Designing a nanobody against a Deinococcus VRR-NUC protein

A leucine on a target helix lies at the heart of this site, with alanines beside it and arginines and a histidine farther out. The target is a VRR-NUC domain-containing protein from Deinococcus, possibly just one domain of it, and the binder is a nanobody.

Target sequence: MDLTEAETEAQISDILIRHGWYPVKTDAALVIRGRGRVPRSHIPQGFPDMTYLLALSGTPLCLAALVETKTVTGKLSDAQTAKHAELRDLYGIRTHVLREPAQALALVGEGRRVVGLLRDRQQGRGP

Starting nanobody: QVQLVESGGGLVQPGRSLRLSCAASGYDISDKISAWYRQAPGKQRELVASILHDGVTYYADSVKGRFTISRDNGKNTVYLQMNSLKPEDTAVYYCNVDAGKYWGQGTQVTVSS

In silico complex, binder last:
């Protein structure tokens, strides 16, 4: 049974939230304003749908994972393709296109690794 | 070639236990995330339990306290111990390794009187 994009995003969010990530909707989706629909203010066109944040306790920073959710066969729009390339090429920022909820576990794992390395350093076990 | 072979499924009465095994070949799972998913007829596949690279585990609320995921790196195998089985646990159970990268063929678990 193939999930819709919305169902996939919901399951991805559930996995990440249960592992301590804070979800932020960052798409440039239209919102109703008066009698029309306008883009969500301050979000660049093509920006990934969701940004998930994970605390790096004891530091002024957090981790962010930028996630674009697609169905198995879904394609990035031209705006999404261009924005993802801009983030990668000009800023070195990775985006993640996830098509199945289990793929969120990769982000959980990477977050665990970083948090673990930081905790070891704070306790004097790392360089 | 990577293969995941699930075993341990079957028909059992409510309140009984089963232990599922997922033996991996062609791929070392010791530093990978492993998970068990299940899919009941007419329902979407759902994450049941996962074990992360560092051994930390996650469980769906519906199975917490009854199911235990574990990994034996020496045997390259991940397990799901299922205690106090209920009819609602009836599903095909799928082993997953490396966060969605490799899937087993599924093993049927049926909990019925």
């Amino acid at each position: 049974m193939d999930l819709t994009e919305a169902e996939t995003e919901a399951q991805i969010s559930d996995i990440l939230i249960r592992h301590g990530w804070y979800p932020v909707k960052t798409d440039a989706a239209l919102v109703i304003r008066g009698r029309g629909r306008v883009p969500r203010s301050h979000i660049p066109q093509g920006f990934p749908d969701m940004t998930y944040l994970l605390a790096l306790s004891g530091t002024p920073l957090c981790l962010a994972a930028l996630v674009e959710t697609k169905t198995v066969t879904g394609k990035l729009s031209d705006a999404q393709t261009a924005k993802h390339a801009e983030l990668r090429d000009l800023y070195g920022i990775r985006t993640h296109v996830l098509r199945e909820p289990a793929q969120a576990l990769a982000l959980v794992g990477e977050g665990r690794r970083v948090v673990g390395l930081l905790r070891d350093r704070q306790q004097g076990r790392g360089p | 070639q990577v293969q995941l072979v699930e075993s341990g499924g079957g028909l059992v009465q409510p309140g009984r236990s089963l232990r599922l095994s997922c033996a991996a070949s062609g791929y070392d799972i010791s530093d990978k995330i492993s998970a068990w998913y299940r899919q009941a007829p007419g329902k979407q596949r759902e994450l049941v339990a996962s074990i992360l690279h560092d051994g930390v585990t996650y469980y769906a609320d519906s199975v917490k306290g009854r199911f235990t995921i574990s990994r034996d790196n020496g045997k390259n195998t991940v397990y799901l111990q299922m205690n106090s089985l209920k009819p609602e646990d009836t599903a095909v159970y799928y082993c997953n390794v490396d966060a969605g990268k490799y899937w087993g063929q599924g093993t049927q678990v049926t909990v019925s009187s």

Numbering is sequential along each chain, with no antibody scheme. That leucine is target L105, and the binder starts with I33, S50 and A99 against it. All structures and binding effects here are model predictions, and experiments might disagree. Each round mutates the working design, the best binder so far.

Round 1. Binder G100, in CDR3, only grazes target A102. What happens when G100M gives it a side chain? Result: The mutation is predicted to destabilize the complex greatly, and no reliable binding pose emerges. Methionine may lack room, or the loop may need glycine's flexibility. The glycine stays.

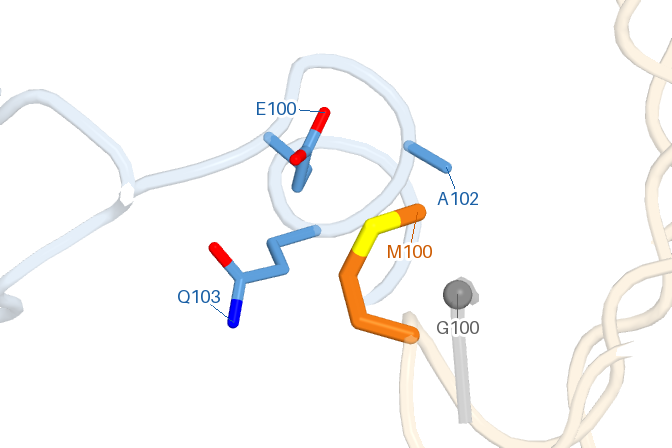
G100M near target E100, A102 and Q103, with the old residue gray, the new side chain orange and target residues blue. In every panel, a dashed line is a polar contact in that particular model; only those that persist from model to model count as bonds in the text.

Round 2. Binder I33, in CDR1, rests against target L105. How does its isomer compare, in I33L? Result: A large destabilization is predicted, with no dependable placement of the binder. Leucine is equally hydrophobic but branches one carbon farther from the backbone, so shape is the likely problem. We keep isoleucine.

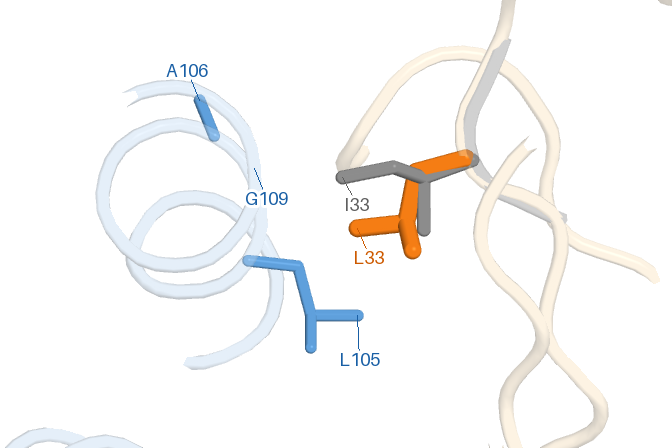
I33L laid onto the earlier design's pose, with target L105, A106 and G109.

Round 3. In CDR2, binder L52 lies against target V108 and R112. What does shortening it with L52A do? Result: The complex is predicted to be less stable, and its pose becomes uncertain. A methyl group probably cannot cover the nonpolar surface that leucine reaches, so leucine remains.

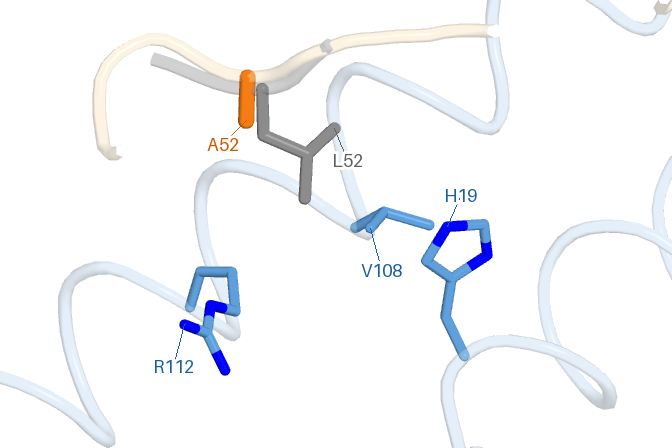
L52A laid onto the earlier design's pose, with target H19, V108 and R112.

Round 4. Binder Y58, also in CDR2, leans on target R18 and H19. How does Y58E, placing an acid near that arginine, fare? Result: Predicted stability is essentially unchanged. Glutamate touches H19 but loses R18 and forms no salt bridge, which suggests that nearby opposite charges need not pair. The working design keeps tyrosine.

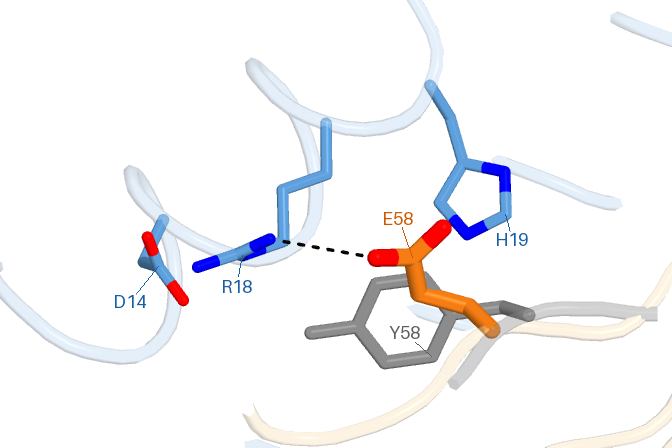
Y58E with target D14, R18 and H19.

Round 5. Binder N96, in CDR3, just brushes target A102. What follows from the polar-to-nonpolar swap N96L? Result: It is predicted to stabilize the complex and joins the working design. Leucine touches A102 just as lightly, so the contacts do not explain the gain. Perhaps a mid-sized nonpolar side chain better suits the local packing.

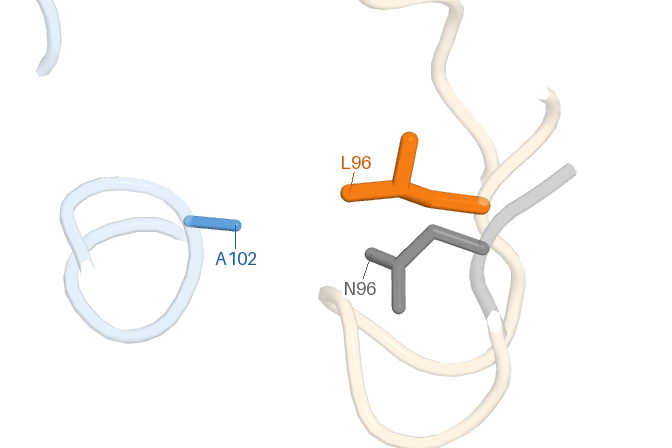
N96L with target A102.

Round 6. Binder V56, in CDR2, sits against target R112. What does a negative charge do here, in V56D? Result: The prediction shows neither stabilization nor destabilization. Aspartate forms a salt bridge with R112, while binder R45 loses contact with target L3. The cost of stripping water from the charges may cancel their attraction. Valine stays.

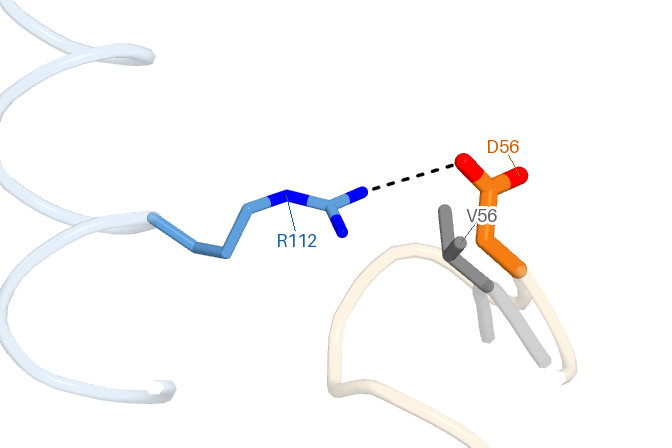
V56D with target R112.

Round 7. Binder D54, in CDR2, touches target R112 and forms a salt bridge with it. What comes of D54E, the same charge one carbon longer? Result: This is predicted to destabilize the complex. Glutamate finds no lasting partner and the binder shifts: its I33, T57 and Y58 gain contacts, but its L52 leaves target V108 and R112, and its H53 leaves target G109. The bridge seems to need aspartate's length, and we retain it.

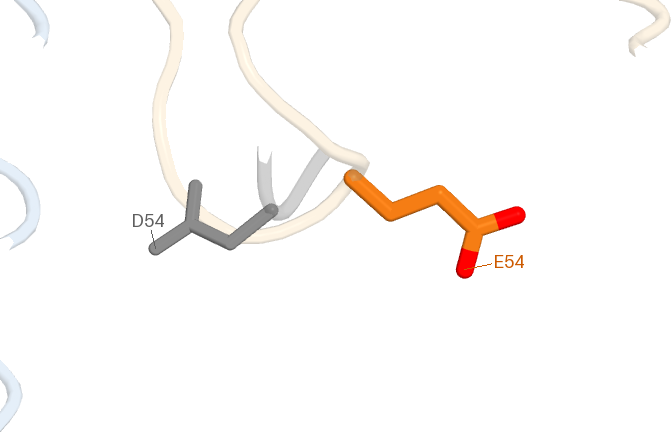
D54E, with the old binder laid onto the new pose and no target residue close enough to draw.

Round 8. Back at binder I33, which contacts target L105, what does removing one carbon with I33V do? Result: The complex is predicted to be about as stable as before. Valine still meets L105, although binder Q44 and R45 lose some contacts elsewhere. Valine and isoleucine both branch next to the backbone, unlike leucine, and that may be what this position needs. Isoleucine remains.

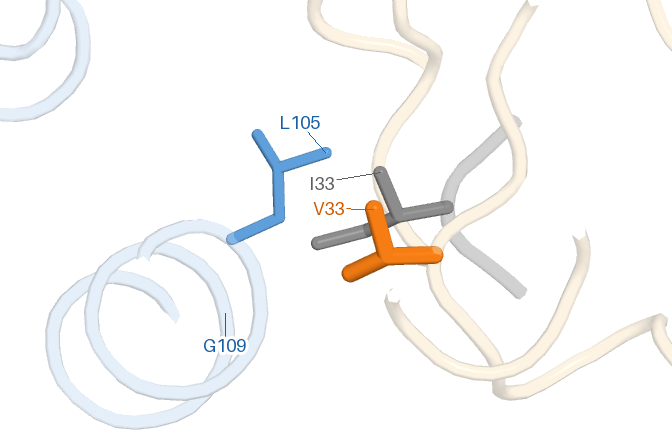
I33V with target L105 and G109.

Round 9. In the working design, binder S50 in CDR2 hydrogen-bonds to target H19. How does the much larger side chain of S50Y fare? Result: Stabilization is predicted, and the mutation is carried forward. Tyrosine keeps the hydrogen bond and adds packing against target H19 and L105. Bridging the two helices apparently outweighs the loss of two links, from binder D61 to target R18 and from binder R45 to target Q11.

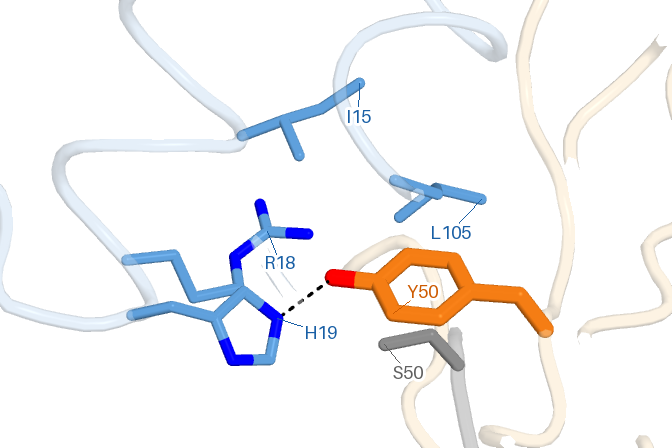
S50Y with target I15, R18, H19 and L105.

Round 10. Binder L96 makes only glancing contact with target A102. What does a ring do there, in L96Y? Result: It is predicted to destabilize the complex. Tyrosine gains nothing with A102, and binder W103 loses its packing against target E100. The bulky ring may disturb its neighbours, so leucine is retained.

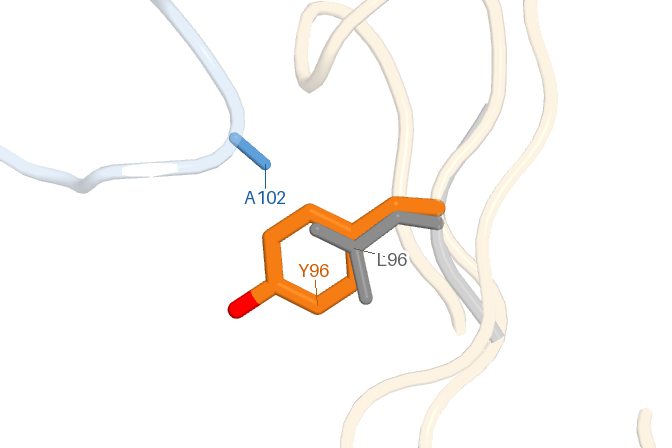
L96Y with target A102.

Round 11. Binder Y50 hydrogen-bonds to target H19 and presses against both H19 and L105. What about Y50T, with a hydroxyl on a short branched side chain? Result: Predicted stability falls sharply. Threonine touches L105 but loses H19 entirely, although the salt bridge from binder D61 to target R18 returns. It probably cannot span the two helices as well. Tyrosine stays.

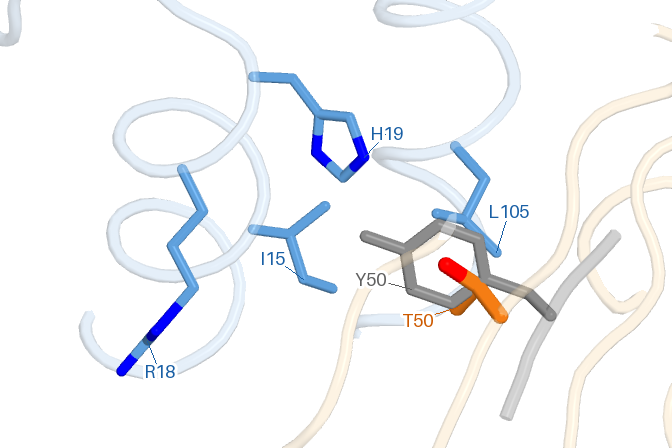
Y50T with target I15, R18, H19 and L105.

Round 12. Binder D54 still pairs with target R112. How does the loop respond to D54P? Result: The mutation is predicted to destabilize the complex severely, leaving no trustworthy pose. Proline removes the charge and restricts the backbone, and either could be responsible. We keep aspartate.

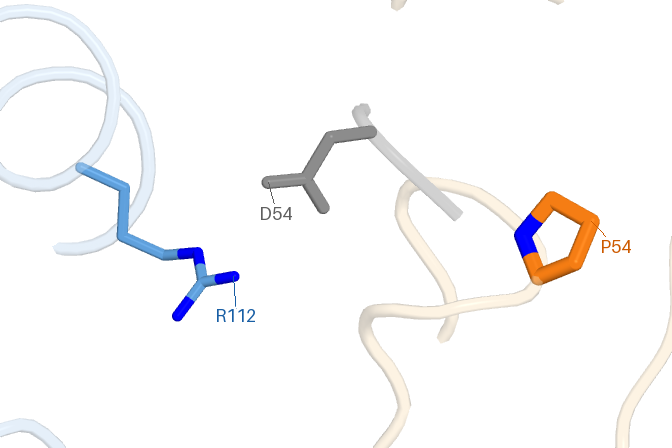
D54P laid onto the earlier design's pose, with target R112.

Round 13. Binder Y50 spans target H19 and L105. What changes with the double ring of Y50W? Result: The predicted effect is destabilizing. Tryptophan keeps the H19 hydrogen bond and the L105 contact, but trades packing on H19 for target I15. Binder L47, Y59 and D61 also gain contacts, so the contacts alone do not explain the decline. The larger ring may fit less comfortably, and tyrosine remains.

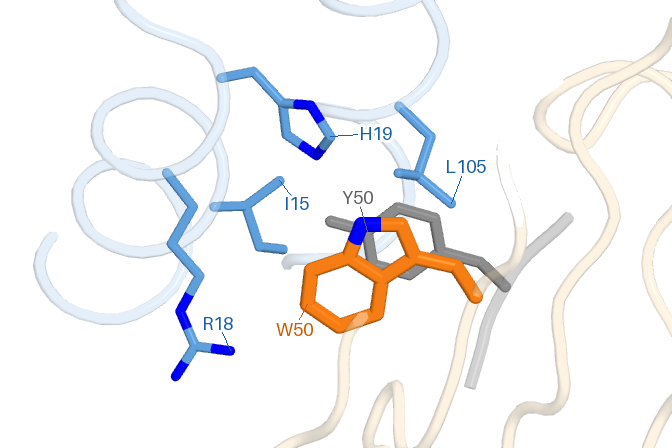
Y50W with target I15, R18, H19 and L105.

Round 14. Binder V56 contacts only target R112. What does the aromatic side chain of V56F do? Result: This is predicted to stabilize the complex, and it enters the working design. Phenylalanine lies against both target H19 and R112, whose flat groups suit a ring. Binder Y50 and Y58 gain hydrogen bonds to target R18, while binder L52 and Y58 lose target V108 and H19 respectively. Reaching both helices may be the advantage over valine and aspartate.

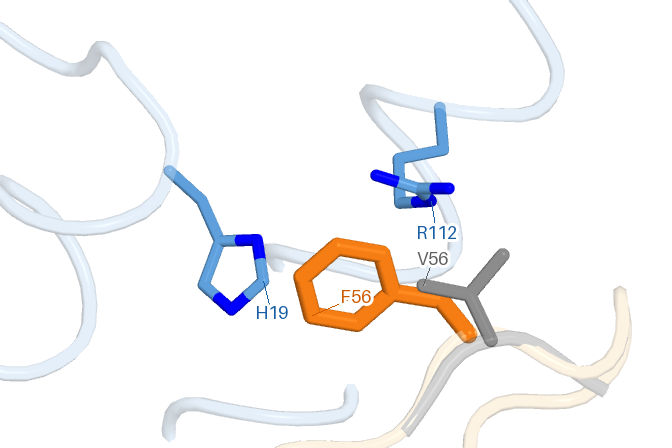
V56F with target H19 and R112.

Round 15. Binder Y50 now hydrogen-bonds to target R18 and H19 and touches L105. With F56 present, what does restoring serine through Y50S do? Result: A strong destabilization is predicted. Serine keeps only the L105 contact. Binder Y58 loses its hydrogen bond to target R18, binder D31 loses its own to target R113, and framework contacts rearrange. The ring at 56 does not appear to replace tyrosine's reach, so Y50 stays.

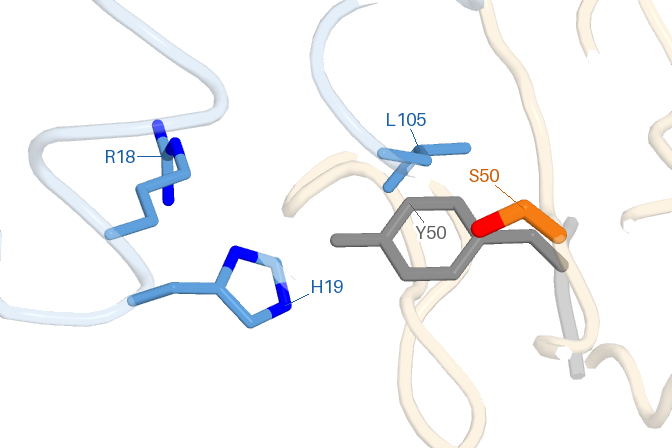
Y50S with target R18, H19 and L105.

Round 16. Given binder Y50's contacts with target R18, H19 and L105, how does the acid of Y50D compare? Result: It is predicted to destabilize the complex. Aspartate holds H19 and L105 but forms no bridge to R18. Binder F56 loses target H19, and binder Y58 loses its hydrogen bond to R18. As with tryptophan, keeping the H19 bond may limit the damage. Tyrosine is kept.

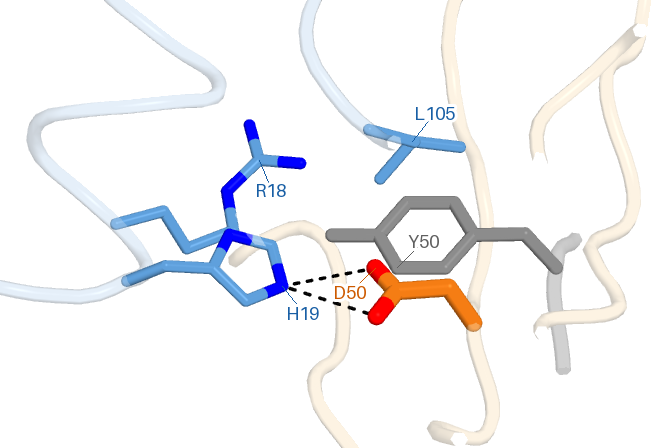
Y50D with target R18, H19 and L105.

The best design overall carries S50Y+V56F+N96L. It is predicted to form a far more stable complex than the starting nanobody, with a confidently modelled interface.

Final nanobody: QVQLVESGGGLVQPGRSLRLSCAASGYDISDKISAWYRQAPGKQRELVAYILHDGFTYYADSVKGRFTISRDNGKNTVYLQMNSLKPEDTAVYYCLVDAGKYWGQGTQVTVSS

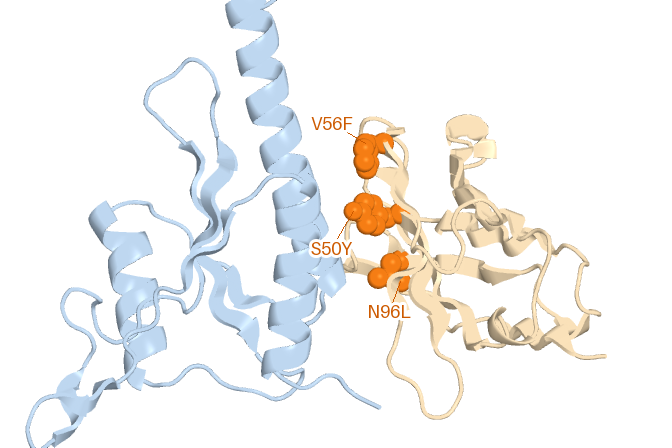
The whole final complex, with the target pale blue, the binder pale orange and side chains that differ from the start as orange spheres.

What does this target want from a binder? The predictions favor nonpolar cover around target L105 and V108: isoleucine or valine at binder 33 and leucine at 52. They favor rings that reach between the helices, with tyrosine at 50 linking target R18, H19 and L105, and phenylalanine at 56 meeting target H19 and R112. Binder 54 does best as aspartate paired with R112, while CDR3 prefers leucine at 96 and glycine at 100. Binder Y37, Q44, R45, H53, A99 and W103 also contact the target, but their preferences are untested.

The predictions argue against leucine at binder 33, alanine at 52, glutamate or proline at 54, tyrosine at 96, methionine at 100, and either short side chains or tryptophan at 50. Despite the target's arginines, new acids at binder 56 and 58 bring no predicted gain, so length and shape appear to count for more than added charge.